The target is a DNA-binding transcriptional regulator of the MarR family, from Micrococcales. Its binding site is a mostly helical surface that includes a short loop with exposed hydrophobic side chains, and the binder is a 74-residue minibinder. All structures and binding outcomes here come from computational prediction, and none is measured.

Target sequence: MTELRVLYHDLVRFETELWTAIDARLRANCDMQLTWFEIMQLLRHREGQRVHDVAREFVITVGGASKVIDRIEAAGLCRRVPNPNDRRSTLIVLTAAGKARVDETAPVFEDELARRFSAILGSAELDRMAAGLRLLRSASDTDDRSKIV

Starting binder sequence: MTLDAYAHAAAKVRVRLFATDGDPTDEQIQDMADDHVQYLREEVGEELGLTEDDYAEAAEAFIRHAKAFVESQR

Here is the predicted structure of the unmutated complex.
Amino acid sequence: MTELRVLYHDLVRFETELWTAIDARLRANCDMQLTWFEIMQLLRHREGQRVHDVAREFVITVGGASKVIDRIEAAGLCRRVPNPNDRRSTLIVLTAAGKARVDETAPVFEDELARRFSAILGSAELDRMAAGLRLLRSASDTDDRSKIV
Amino acid sequence: MTLDAYAHAAAKVRVRLFATDGDPTDEQIQDMADDHVQYLREEVGEELGLTEDDYAEAAEAFIRHAKAFVESQR
């Protein structure tokens, strides 16, 4: 019998521990903070991203996303370029340095995920956990139009 | 999902995203709360019927959760 209160506490603690471990390792081994890596990985794998697209992905305002993008641009890892399909907007693209940094960081990120998941759970256990989480997330997406109470 | 639950999730995201060089100041936490409230106004508030009292409640809940999250990192 699964006790839902214990499950909730374990999920919260594990997420925090995982995030902190990944962030610490990326800073130590790659001189890269996890949040920047996540944004840059989005930019690396999706073309045509605008500030609005980043804001939507990270559930923050356009102004908030613009501030983080400015910091990444100041570090020389991305740039704003004219959008050839919409002159009133700009696209965010990684620089050559930004692409290199993502490509160098990605295997370290993946290795830490493997240490925290695959090294501890067998594949069947991991598959069941992933399926359960996806199901829970899909149900939550369907209910997003529910009133906030 | 309650306003408290939204604030709890939003606080973690915003502290991680915006407070990259140590603990955020009270002013920085307030800026993050303002971003959270603005996000609610722009993206969900009218469709969910949120009132100004709801936005004030969301800001207060955000600040509480952000401070608690920062404390848990120590």

At the start, the binder's R14, L17, D35, Q38 and Y39 gather around the target loop V59, I60 and T61, while binder F18 lies against target G64 and V68. Binder K12 and R16 form salt bridges with target E15. Binder M1, Y6, V44 and L48 meet I148 and V149 at the end of the target chain. The starting design is the first running best, and every mutation is made in the binder.

Carrying R16->K/L48->N, the binder is probably a weaker binder than the running best. R16, in the first helix, pairs with target E15 and rests against target W19, while L48, in the second, touches target I148. Lysine keeps the charge but lacks the flat guanidinium group that suits both a carboxylate and an aromatic ring. The variant has no reliable pose, and neither mutation can be blamed individually.

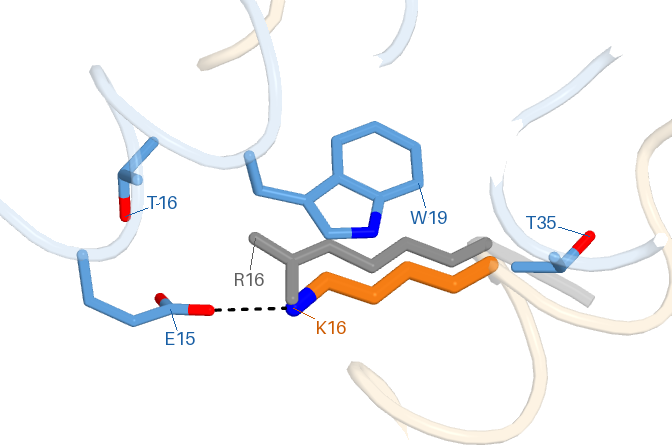
R16->K beside target E15, W19 and T35, with the old side chain in gray, the new one in orange and target residues in blue. Only one of the repeated predictions is pictured each time, with dashes for its possible hydrogen bonds; only those that persist from model to model count as bonds in the text.

Against the running best, R16->Y/T20->Y likely loses on binding by a wide margin. Tyrosine at 16 cannot form the salt bridge to target E15. Binder T20, in the loop between the first two helices, bonds to target R27 through its backbone, which a new side chain need not disturb. The lost charge is therefore the more natural suspect, though the model gives no dependable placement to check.

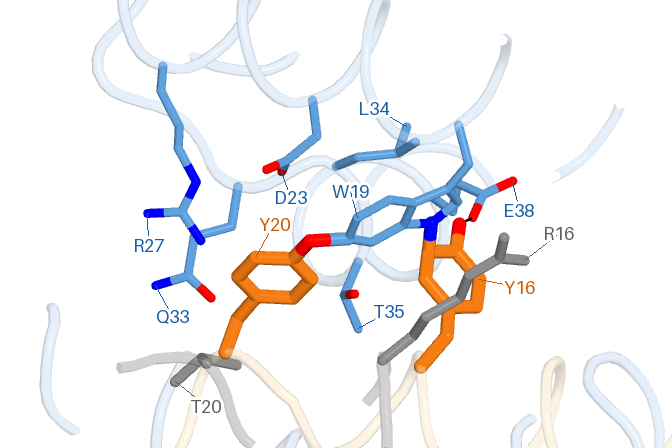
R16->Y/T20->Y with target W19, R27, Q33 and T35.

In the prediction, L17->T/F18->Y renders the binder much less sticky toward the target. These first-helix neighbors supply hydrophobic contact, L17 to target T35 and I60, and F18 to target G64 and V68. Each mutation brings a hydroxyl into that patch, where burial without a hydrogen-bond partner could be costly. No convincing complex emerges.

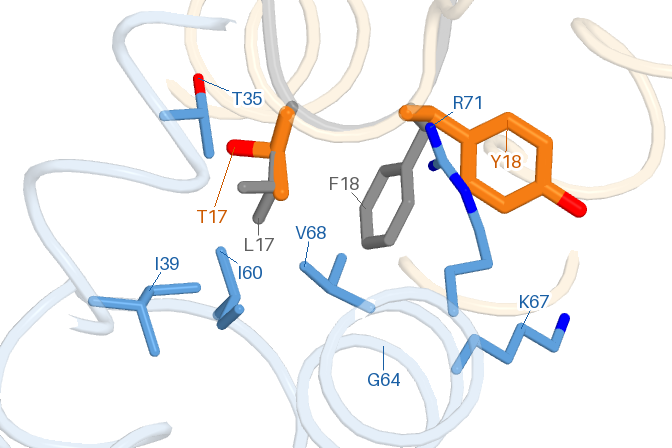
L17->T/F18->Y with target T35, I60, G64 and V68.

The predicted verdict on V13->I/Y39->R is strongly affinity-reducing. V13, in the first helix, only grazes target F58 and I60, and isoleucine is a modest enlargement. Y39, in the second, covers target V59 and I60, so arginine puts a flexible, charged group where a ring meets hydrophobic side chains. That looks the harsher change, but the pose is uncertain and the two are not separated.

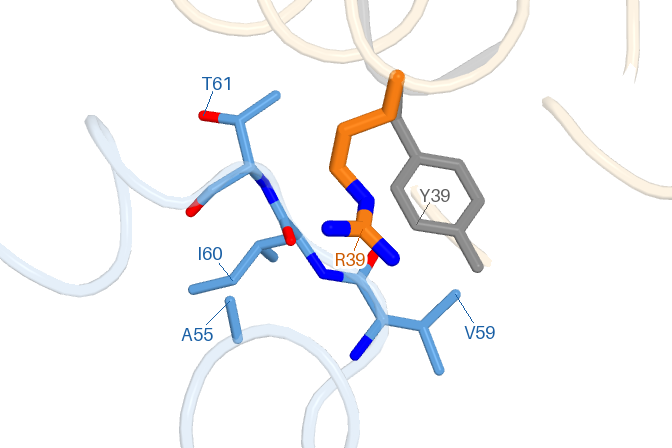
Y39->R near target V59, I60 and T61, with the variant laid onto the earlier design's pose.

With M1->S/D35->G/E42->V, the binder probably binds far more weakly than the running best. M1 bonds to target V149 through its backbone, and E42 just brushes target T61. D35, in the second helix, both hydrogen-bonds to and presses against target T61. Glycine removes that side chain and tends to destabilize helices, a plausible reason why this design finds no settled position on the target.

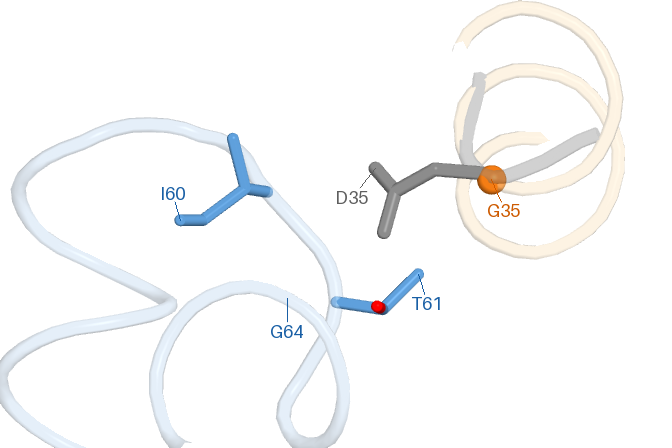
D35->G near target I60, T61 and G64, with the variant laid onto the earlier design's pose.

Set against the running best, L3->V/T20->Y likely ties on binding. Shortening L3, in the first helix, gives up a faint contact with target I148. Y20 keeps the backbone bond to target R27 and adds packing on target R71, with no evident net benefit. Its tolerance here points to R16->Y as the trouble in the earlier pair. Neither mutation is kept.

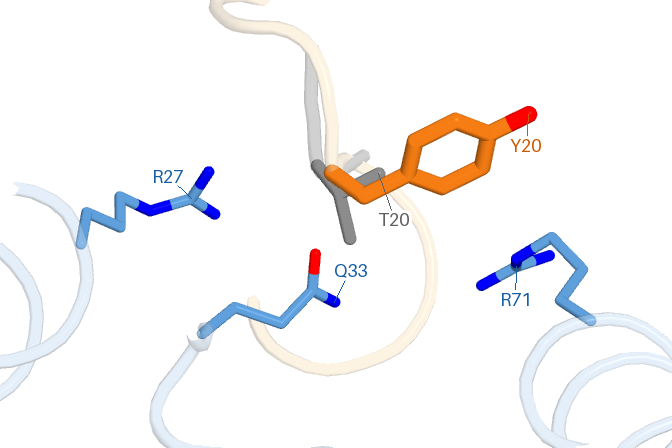
T20->Y with target R27, Q33 and R71.

As modelled, V13->R makes the binder stickier toward the target. Where valine hardly reaches target F58 and I60, arginine lies against target V59. Its long aliphatic stem can cover a hydrophobic side chain while the charged tip stays near water, which may explain the gain from this single mutation. The design becomes the running best.

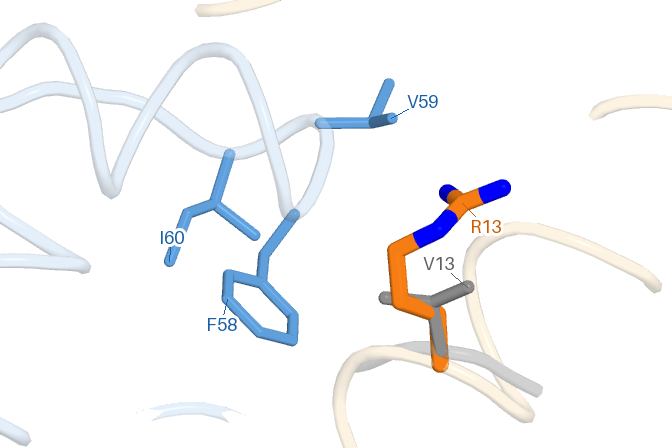
V13->R with target F58, V59 and I60.

For L17->I/D35->H/Q38->S, the computed effect is a large reduction in affinity. L17 now contacts target T35, F58 and I60, and isoleucine keeps its hydrophobic character. D35 hydrogen-bonds to target T61, including its backbone, and Q38 leans on the same residue from one helical turn away. A bulky histidine and a short serine change both contacts at once, although without a trustworthy pose the cause remains open.

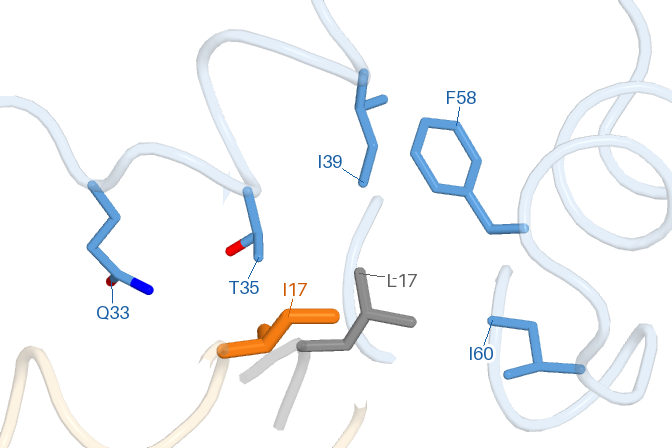
L17->I near target T35, F58 and I60, with the variant laid onto the earlier design's pose.

Carrying F18->M, the binder is probably weaker than the running best. Methionine retains the packing on target I60 and G64 and the backbone bond to target R71, but loses target V68. Binder T20 picks up contact with target R71 without making up the difference. A rigid, flat ring may cover the helix surface at target G64, which has no side chain, better than a flexible chain does.

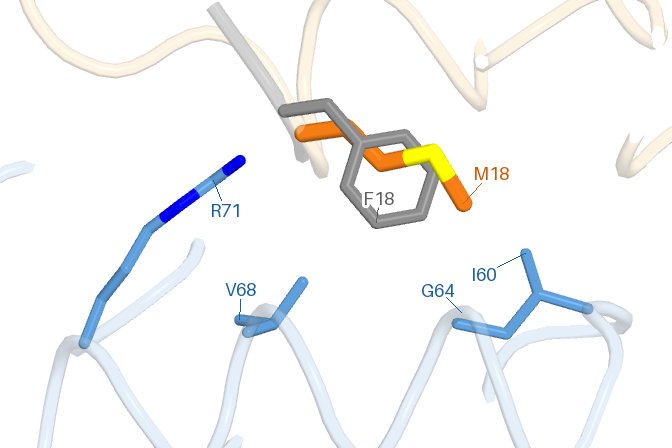
F18->M with target I60, G64, V68 and R71.

Against the running best, L17->I likely wins on binding. The contacts do not explain it: isoleucine keeps target I60 but lets go of target T35 and F58, and binder F18 loses target V68. The mutation is carried forward. Its gain alone suggests that D35->H, Q38->S or both caused the earlier loss, and that reaching target V68 is not essential.

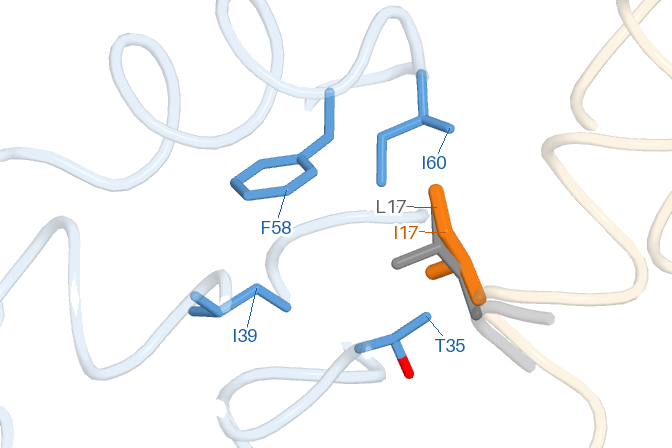
L17->I with target T35, F58 and I60.

In the model, Y6->R/L48->E leaves the binder stickier toward the target. Y6 in the first helix and L48 in the second both pack on target I148, and neither charged replacement holds a steady target contact. The backbone bond from binder M1 to target V149 also disappears. Chain ends are often mobile, so releasing this one may favor a better fit at the main site. Both mutations join the running best.

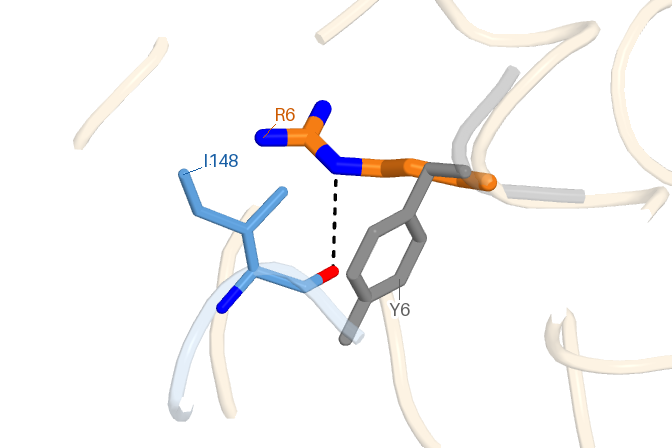
Y6->R with target I148.

R6->M/R13->T is predicted to be sharply affinity-reducing. Methionine at 6 restores contact with target I148. Threonine at 13 gives up the packing on target V59 and merely skims target F58 and I60, much as valine did. The design thus reverses features of two earlier gains, and either reversal could contribute.

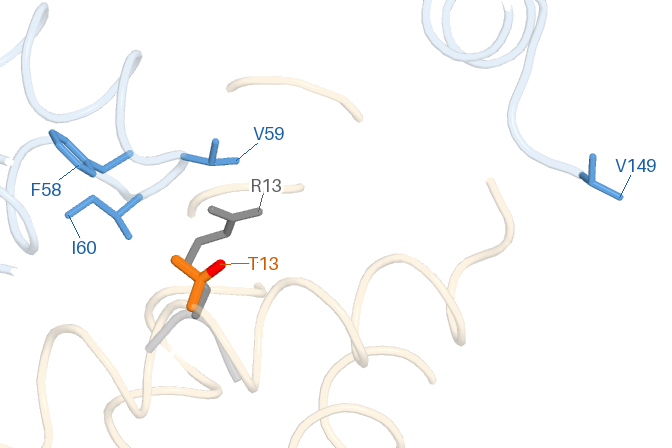
R13->T with target F58, V59 and I60.

With D35->E alone, the binder is probably much weaker than the running best. Aspartate hydrogen-bonds to target T61 and its backbone, and glutamate offers the same carboxylate one methylene farther out. Short polar contacts are sensitive to geometry, so the extra length may fit poorly in this particular binder. No reliable pose is available to confirm that.

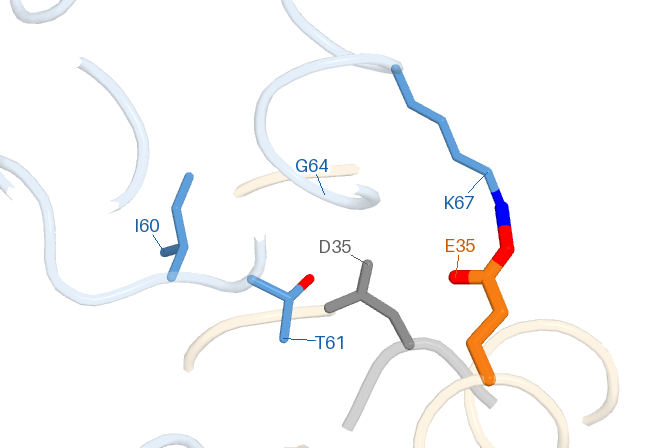
D35->E with target I60, T61, G64 and K67.

Compared with the running best, R6->L likely loses on binding. Arginine has no steady target contact, whereas leucine packs on target I148. This single mutation adds a hydrophobic contact and still fares worse, supporting the inference that position 6 does better when it leaves the target's tail alone. A benefit from the arginine's charge is also possible.

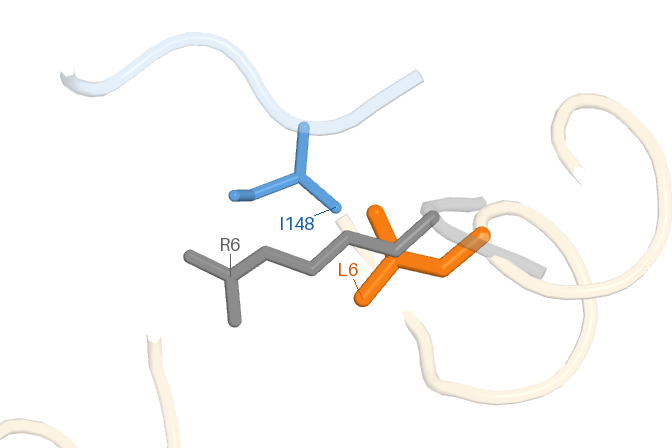
R6->L with target I148.

By prediction, K12->G/R14->L/E42->D makes the binder far less sticky toward the target. Glycine removes the salt bridge from K12 to target E15. R14 packs on target I60 and hydrogen-bonds to the backbone of target V59, a bond that leucine's side chain cannot make. E42 has only a marginal contact with target T61. The two first-helix losses are the likelier causes, but the binder's placement is too uncertain to tell.

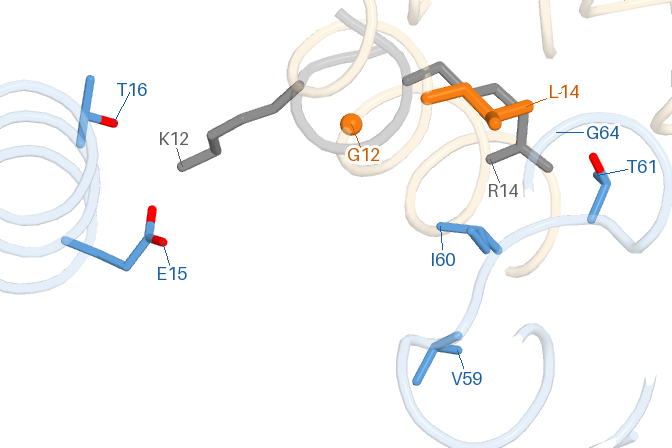
K12->G/R14->L with target E15, V59 and I60.

The computed verdict on H8->Q/A19->G/D35->E is affinity-enhancing. Position 8 has no steady target contact before or after. In the binder loop, G19 gains a backbone hydrogen bond to target Q33, while T20 loses its bond to target R27. E35 keeps aspartate's contacts with target T61, and binder Y39 now reaches that residue too. Since D35->E alone fares so badly, its effect evidently depends on its companions; perhaps the more flexible glycine lets the binder settle so that the longer side chain fits. All three mutations are kept.

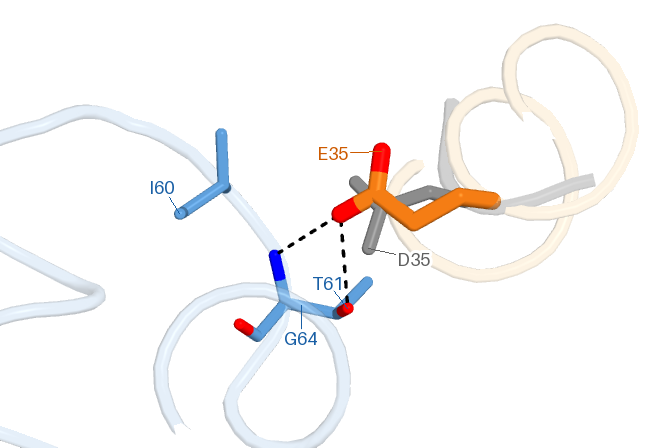
D35->E with target I60, T61 and G64.

This design, carrying Y6->R/H8->Q/V13->R/L17->I/A19->G/D35->E/L48->E, is the best overall. It has a confidently modelled interface and is predicted to bind far better than the start.

Final binder sequence: MTLDARAQAAAKRRVRIFGTDGDPTDEQIQDMADEHVQYLREEVGEEEGLTEDDYAEAAEAFIRHAKAFVESQR

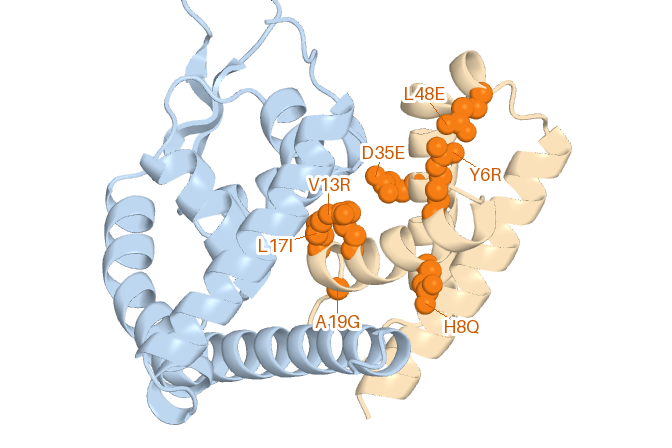
The final complex, with the target in pale blue, the binder in pale orange and side chains that differ from the start as orange spheres.

The predictions favor a binder that surrounds the target from F58 to T61. Long arginines suit binder positions 13 and 14, which in the final model bond to the backbone of target F58 and V59 and pack on target V59 and I60, respectively. Hydrophobic cover comes from isoleucine at binder position 17, phenylalanine at 18 over target I60 and G64, and tyrosine at 39 across the target loop. Target T61 is best met by a carboxylate at binder position 35, supported by Q38, with glutamate favored only alongside H8->Q/A19->G.

Beyond that core, the favored design keeps binder K12 and R16 paired with target E15, with R16 also against target W19. Its loop bonds to target Q33 through G19 and forms a salt bridge to target R27 through D21. The predictions argue against a short side chain at binder position 13, methionine at 18, and a hydrophobic residue at 6 that engages target I148. They also disfavor hydroxyls at 17 and 18 and the removal of charges at 12, 14, 16 or 35, although those warnings rest on combined mutations.